The target is a Dabb family protein from an Oscillospiraceae bacterium. Its binding site runs along a helix, through a loop and onto a strand, with an acidic patch nearby.

Target sequence: MYAILYVQFFCEVFIMIKHIVMWKFKEEAEGRTKLQNMELVRDRLYALVPIVPQIKKMEIGFDFGKTPMSYDMMLYTEFETKEDLNIYAVDSEHAKVKKIVAATTEARVVLDYEA

The binder is a nanobody (VHH), starting from this sequence: EVQLVESGGGLVQAGGSLRLSCAASGFTGTFDANGWYRQAPGKQRVVVASIGDGVPTFYSNSVKGRFTISRDNAKNTVYLQMNSLKPEDTAVYYCAKRVSGSRRTGLPGASYWGQGTQVTVSS

Backbone model:
């Protein structure tokens, strides 16, 4: 009984593409403070959700730990396929956001995985 | 053809309130994300608020605590309740809506924009 229910439950799970980015921001850039730039980039990233239909989920977090190992901001996104991630990656509105990121950050790490 | 129509804009004194609506026509499905954007004279269009499946409800810092986004999926309508309005809120307000694509149905995703509605806040 439990084995049958367990199999039926797993057959309905879809594999997603997970795209995670973390940045360290400059203390000051473009005439704005670190926090102002983090808020600007967050706002511009969230603005993409209604206009880039490939983005299935988006969450952005600001670090509260503030340790030497901490980054400043994290982006978590989900896509149905690797092609959808590529469409997002080259989207013209997203490219405008990447330009702001390049001017305001000093470090970037990325992880892409299936789950 | 899908069309988004904003309504509820107008002239209001500082401290006043307005409620914007954005309804879709020519579409029978469900939009899974909606956003409000604004463009002030001489400035770029920027996000005000967004709501959707799989994302947190989001507000820009300039409107947080004063504006509330909500939706009625049965009417394919998204709302922006704007309270405590300030002159710097003066802008053309646009809605955007999206439908996600689906592997199950093979439908492609799409996003749509409204024509905009003017909000003017006098000092």
């Amino acid at each position: 009984m439990y084995a049958i229910l367990y199999v039926q439950f797993f057959c309905e799970v879809f594999i997603m593409i997970k795209h995670i980015v973390m940045w360290k921001f400059k203390e000051e850039a473009e005439g704005r403070t670190k926090l102002q730039n983090m808020e600007l980039v967050r706002d511009r990233l969230y603005a993409l959700v209604p206009i880039v239909p490939q983005i299935k989920k988006m969450e952005i977090g600001f670090d509260f730990g503030k340790t030497p190992m901490s980054y400043d901001m994290m982006l978590y996104t989900e896509f149905e396929t690797k092609e959808d991630l590529n469409i997002y990656a080259v989207d013209s509105e997203h490219a405008k956001v990447k330009k702001i990121v390049a001017a305001t950050t000093e470090a970037r790490v990325v992880l892409d995985y299936e789950a | 053809e899908v069309q988004l129509v904003e309504s509820g804009g107008g002239l209001v004194q500082a401290g006043g309130s307005l409620r914007l609506s954005c309804a879709a026509s020519g579409f029978t499905g469900t939009f899974d994300a909606n956003g409000w954007y604004r463009q002030a004279p001489g400035k770029q269009r920027v996000v005000v608020a967004s709501i959707g499946d799989g994302v947190p409800t989001f507000y820009s810092n300039s409107v947080k605590g004063r504006f509330t986004i909500s939706r009625d999926n049965a009417k394919n309508t998204v709302y922006l309740q704007m309270n405590s309005l300030k002159p710097e809120d003066t802008a053309v307000y646009y809605c955007a809506k999206r439908v996600s694509g689906s592997r199950r149905t093979g439908l492609p995703g799409a996003s749509y924009w409204g024509q905009g509605t003017q909000v003017t806040v006098s000092s």

Numbering is sequential along each chain. The binder's framework and CDR2 lie against the target helix from E39 to V49, while CDR3 follows target P50 to K56 and reaches target F14 and E80. Every structure and outcome here comes from prediction rather than measurement. Each mutant is made from, and compared with, the working design, meaning the best so far.

Problem: How is predicted binding affected by S102I?

Solution: Negatively. Binder S102, in CDR3, only grazes target E80, and with isoleucine the complex cannot be modelled reliably. A branched, nonpolar side chain may be a poor fit beside this charged surface. Serine stays.

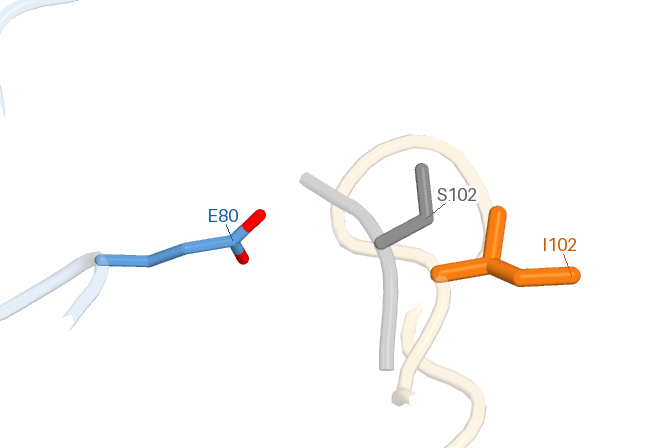
S102I is overlaid on the earlier pose near target E80, with the old side chain gray, the new one orange and target residues blue. Dashes in these pictures mark polar contacts in a single prediction; only those that persist from model to model count as bonds in the text.

Problem: Is G101R expected to increase the binder's affinity for the target?

Solution: Yes, an increase is expected. Binder G101, in CDR3, offers only a backbone hydrogen bond to target K56. Arginine keeps it, forms salt bridges with target E80 and D84, rests against Q54 and D84, and adds a backbone-to-backbone bond with target P53. Matching the acidic patch with a positive charge probably explains the gain. G101R enters the working design.

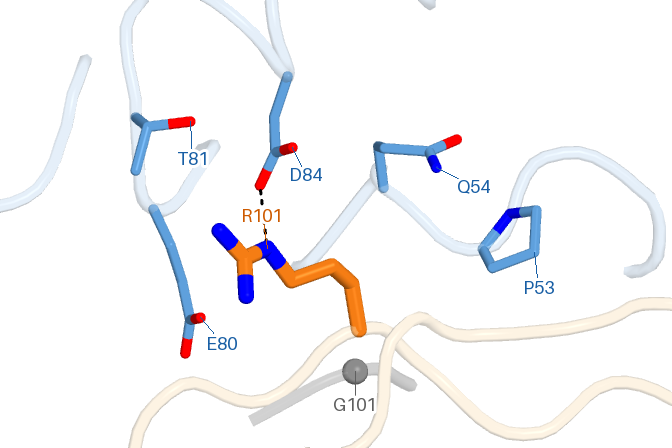
G101R is shown with target P53, Q54, E80, T81 and D84.

Problem: Where does the R98K mutant stand relative to the working design in predicted binding?

Solution: Ahead of it. At this CDR3 position, both side chains hydrogen-bond to the backbone of target V49, V52 and I55 and lie against P50. Lysine adds packing with target V49, while binder S100 loses a hydrogen bond to target K56. These small differences do not clearly explain the gain. R98K is carried forward.

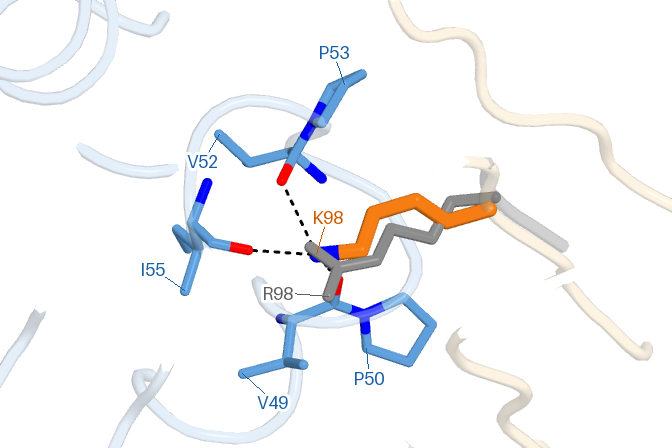
R98K is shown with target V49, P50, V52, P53 and I55.

Problem: What does N34S do to modelled binding?

Solution: Nothing much. Asparagine and serine at this CDR1 position both just brush target P50, so the interface has little to gain or lose. The working design is unchanged.

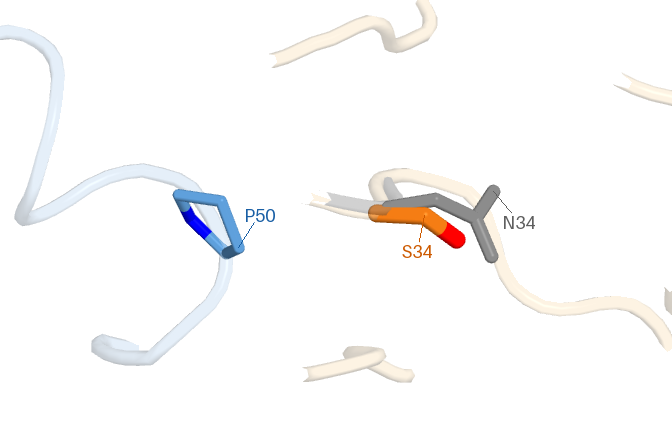
N34S appears beside target P50.

Problem: Is K97W+R103V expected to raise affinity?

Solution: No; a large decrease is expected. In CDR3, binder K97 scarcely reaches target P50, but binder R103 lies against target F14 and E80 and hydrogen-bonds to the backbones of I15 and E80. The mutant has no dependable placement. Valine cannot make arginine's side-chain bonds, and tryptophan may crowd the base of CDR3, but their effects cannot be separated.

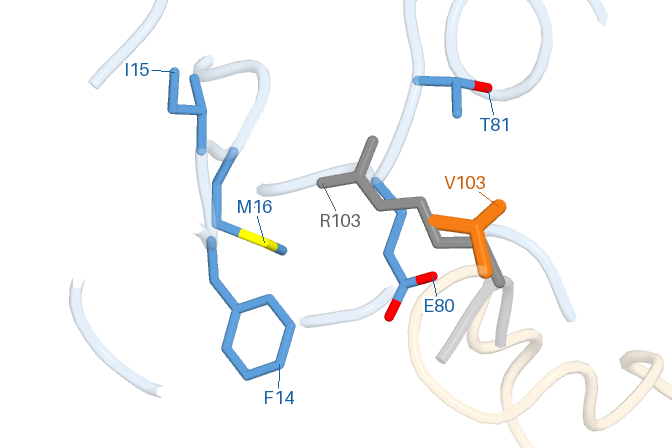
R103V is shown with target F14, I15, M16, E80 and T81.

Problem: How does A96K+S111D compare with the working design?

Solution: Its predicted binding falls far behind. At opposite ends of CDR3, binder A96 skims target P50 and I51, while binder S111 sits against I51 and hydrogen-bonds to its backbone. The mutant's binding arrangement is uncertain. Both replacements bring charge near a nonpolar stretch, where shedding water is costly, and either could be responsible.

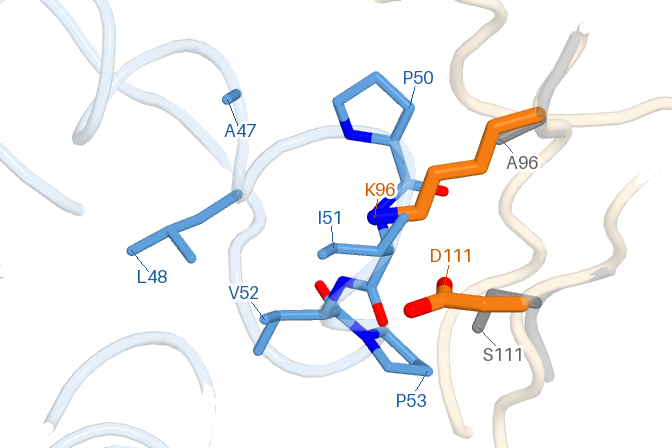
A96K+S111D is overlaid on the earlier pose, with target A47, L48, P50, I51, V52 and P53.

Problem: How is computed binding affected by P56H+R104W?

Solution: Very negatively. Binder P56, in CDR2, lightly meets target Y46 and M58, and binder R104, in CDR3, leans on target F14. No trustworthy complex emerges for the mutant. Losing proline may loosen CDR2, or tryptophan may fit poorly where flexible arginine lies; the pair does not tell us which.

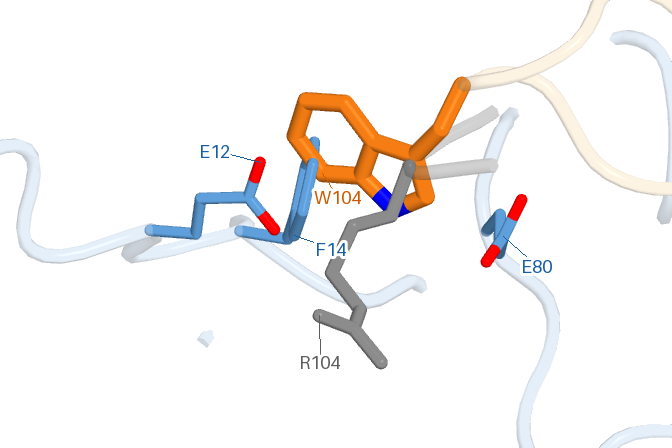
R104W is overlaid on the earlier pose, with target E12, F14 and E80.

Problem: Should we expect S102R to strengthen binding?

Solution: No; a steep drop is predicted. Binder S102 makes glancing contact with target K56 and E80, and the arginine mutant cannot be placed with confidence. Although target E80 might attract a positive charge, K56 might repel it, and there may be little room for a long side chain.

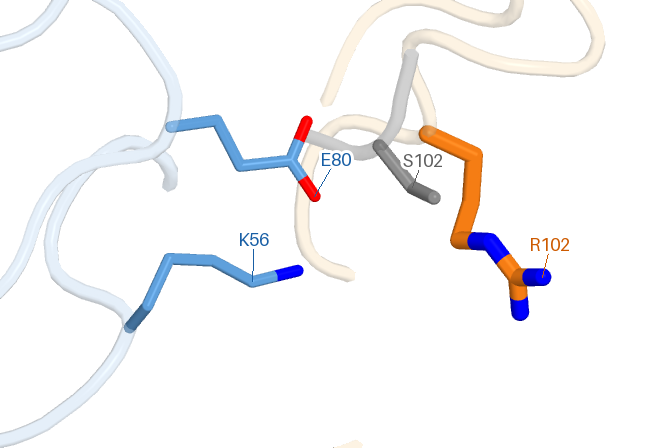
S102R appears with target K56 and E80.

Problem: Where does S100M rank against the working design in modelled binding?

Solution: Far behind. Binder S100, in CDR3, sits at the edge of contact with target P53, I55 and K56. Methionine leaves the bound structure in doubt. Its extra length may disturb the loop between binder K98 and R101, which both grip the target.

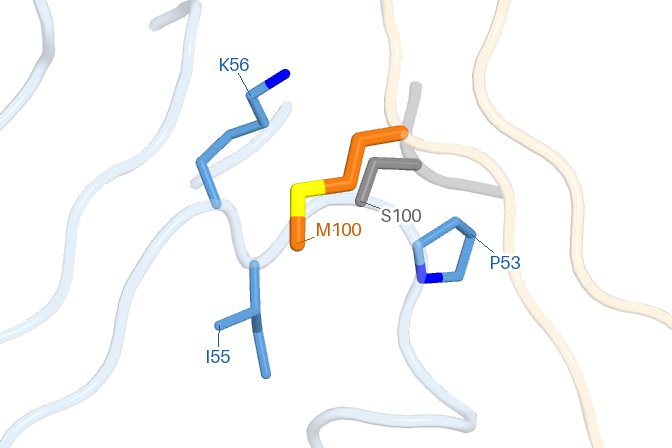
S100M is shown with target P53, I55 and K56.

Problem: What effect does F58W have on predicted binding?

Solution: A strongly negative one. Binder F58, in CDR2, rests on target R42, D43 and Y46. Tryptophan gains a hydrogen bond to D43 but gives up R42, and binder G54 gains a backbone bond with target M58. Meanwhile, framework packing is lost between binder Y37 and target A47, and between binder V47 and target D43. The larger ring seemingly shifts the binder on the helix, costing more than the new bonds return.

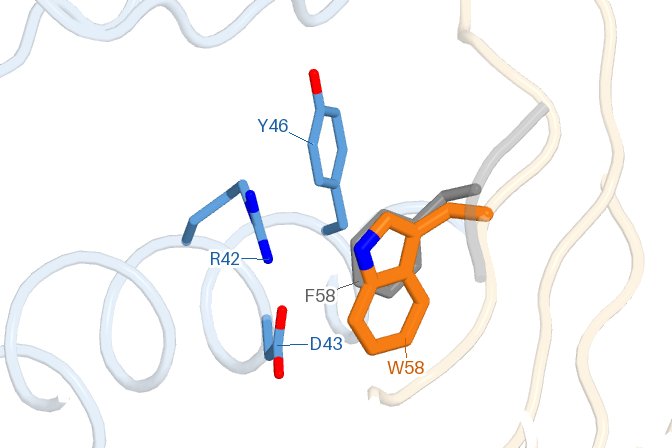
F58W is shown with target R42, D43 and Y46.

Problem: Is P56R+A110L expected to improve affinity?

Solution: No; a large loss is expected. Binder P56 is in faint contact with target Y46 and M58, as is binder A110, in CDR3, with target P53. The mutant yields no convincing bound structure. Both replacements add bulk and one removes proline's rigidity, but such light contacts do not identify the cause.

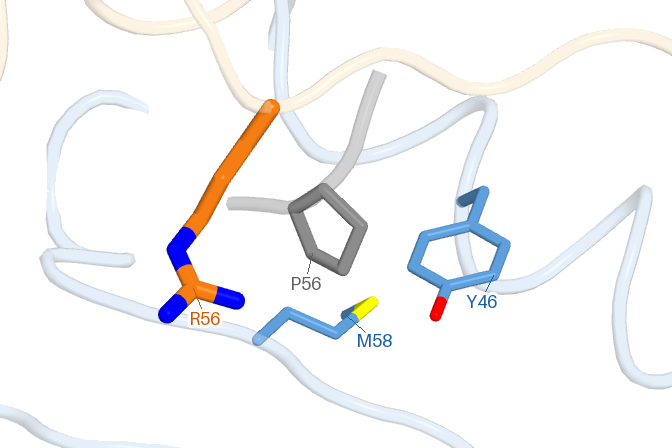
P56R is overlaid on the earlier pose, with target Y46 and M58.

Problem: Where does N34S+F58Y stand relative to the working design?

Solution: Ahead in predicted binding. Binder position 34 still only brushes target P50. Binder Y58 keeps phenylalanine's packing on target R42, D43 and Y46, and its hydroxyl adds a hydrogen bond to D43. Unlike tryptophan, it makes that bond with the framework contacts intact. Since N34S alone changes little, F58Y is the likelier source of the gain, though it is not tested alone. Both are carried forward.

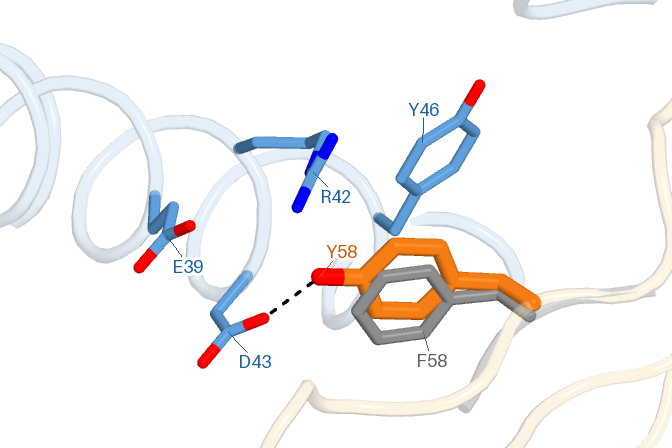
F58Y is shown with target E39, R42, D43 and Y46.

Problem: How is modelled binding affected by S34E?

Solution: Negatively. Serine and glutamate at this binder position both have marginal contact with target P50, so the contacts do not explain the decline. An unpaired charge may be less welcome here than neutral serine or asparagine. Serine stays.

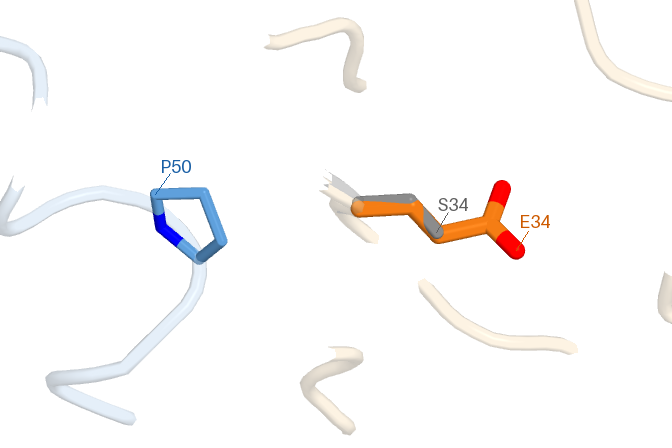
S34E appears beside target P50.

Problem: With binder S34 and Y58 in place, is S102R expected to increase affinity?

Solution: No; a large decrease is again expected. Where serine merely skirts target K56 and E80, arginine brings its positive charge close to K56, and binder A33 loses its packing against target V49. Repulsion plausibly contributes, but uncharged isoleucine also fares worse at this position, so size probably matters too.

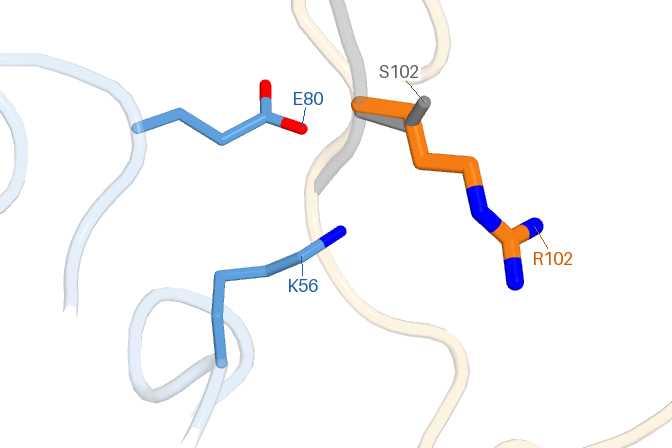
S102R is shown with target K56 and E80.

Problem: How does the reversal K98R compare with the working design in predicted binding?

Solution: It is about level. Arginine keeps lysine's hydrogen bonds to the backbone of target V49, V52 and I55 but drops its packing with P53. Binder S100 regains its bond to target K56, while binder A33 loses packing with target V49. Lysine's earlier advantage therefore seems to depend on context. The working design keeps K98.

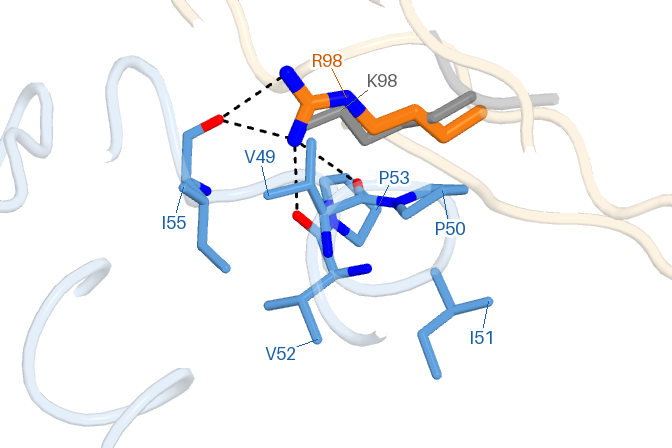
K98R is shown with target V49, P50, I51, V52, P53 and I55.

Problem: How is computed binding affected by V55F?

Solution: Positively. Binder V55, in CDR2, lies against target V49, K57 and M58. Phenylalanine keeps these contacts and extends to target I55 and K56, although binder A33 no longer rests on target V49. The broad ring probably helps by covering more nonpolar surface where the target's loop meets its strand. V55F is kept.

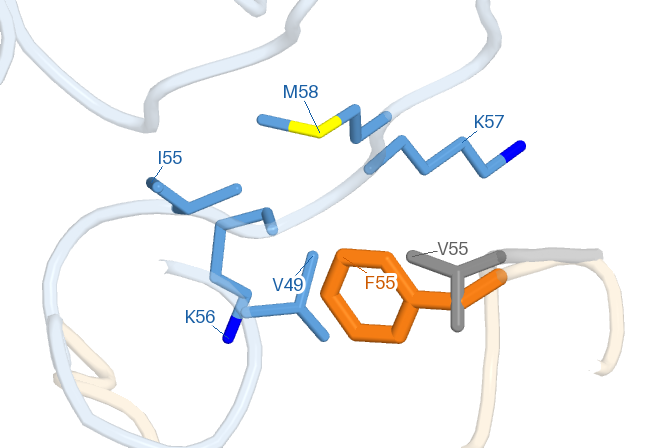
V55F is shown with target V49, I55, K56, K57 and M58.

The best design overall carries N34S+V55F+F58Y+R98K+G101R. Its predicted binding is far better than that of the start, and its interface is modelled with confidence.

Final sequence: EVQLVESGGGLVQAGGSLRLSCAASGFTGTFDASGWYRQAPGKQRVVVASIGDGFPTYYSNSVKGRFTISRDNAKNTVYLQMNSLKPEDTAVYYCAKKVSRSRRTGLPGASYWGQGTQVTVSS

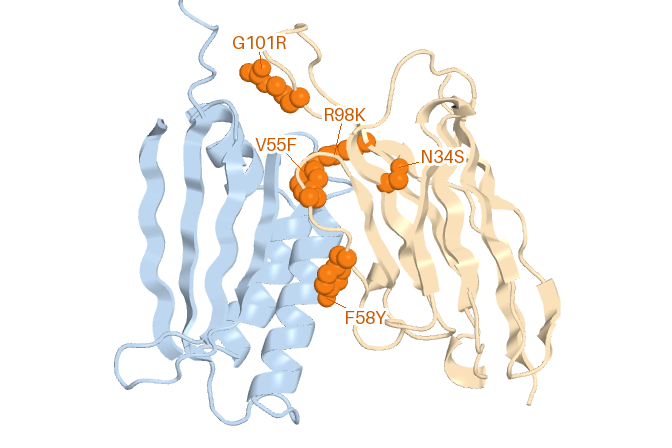
The whole final complex shows the target in pale blue and the binder in pale orange, with side chains that differ from the start as orange spheres.

Against this target, the predictions favor precisely placed positive side chains in CDR3: lysine or arginine at binder position 98 to bond with the target loop's backbone, and arginine at 101 to pair with target E80 and D84. Binder R103 and R104 cover target F14, though neither is tested alone. In CDR2 they favor aromatic rings of moderate size, with phenylalanine at binder position 55 against the strand and tyrosine at 58 reaching target D43. Binder Y37, V47, S111 and W113 complete the packing around target A47, P50 and I51.

The predictions also favor keeping binder positions 100 and 102 small and position 34 neutral. They argue against tryptophan at binder position 58 and, from paired replacements only, suggest caution about removing binder P56 or adding bulk or charge at the base of CDR3. Light contact with this target is no promise of room for a larger side chain.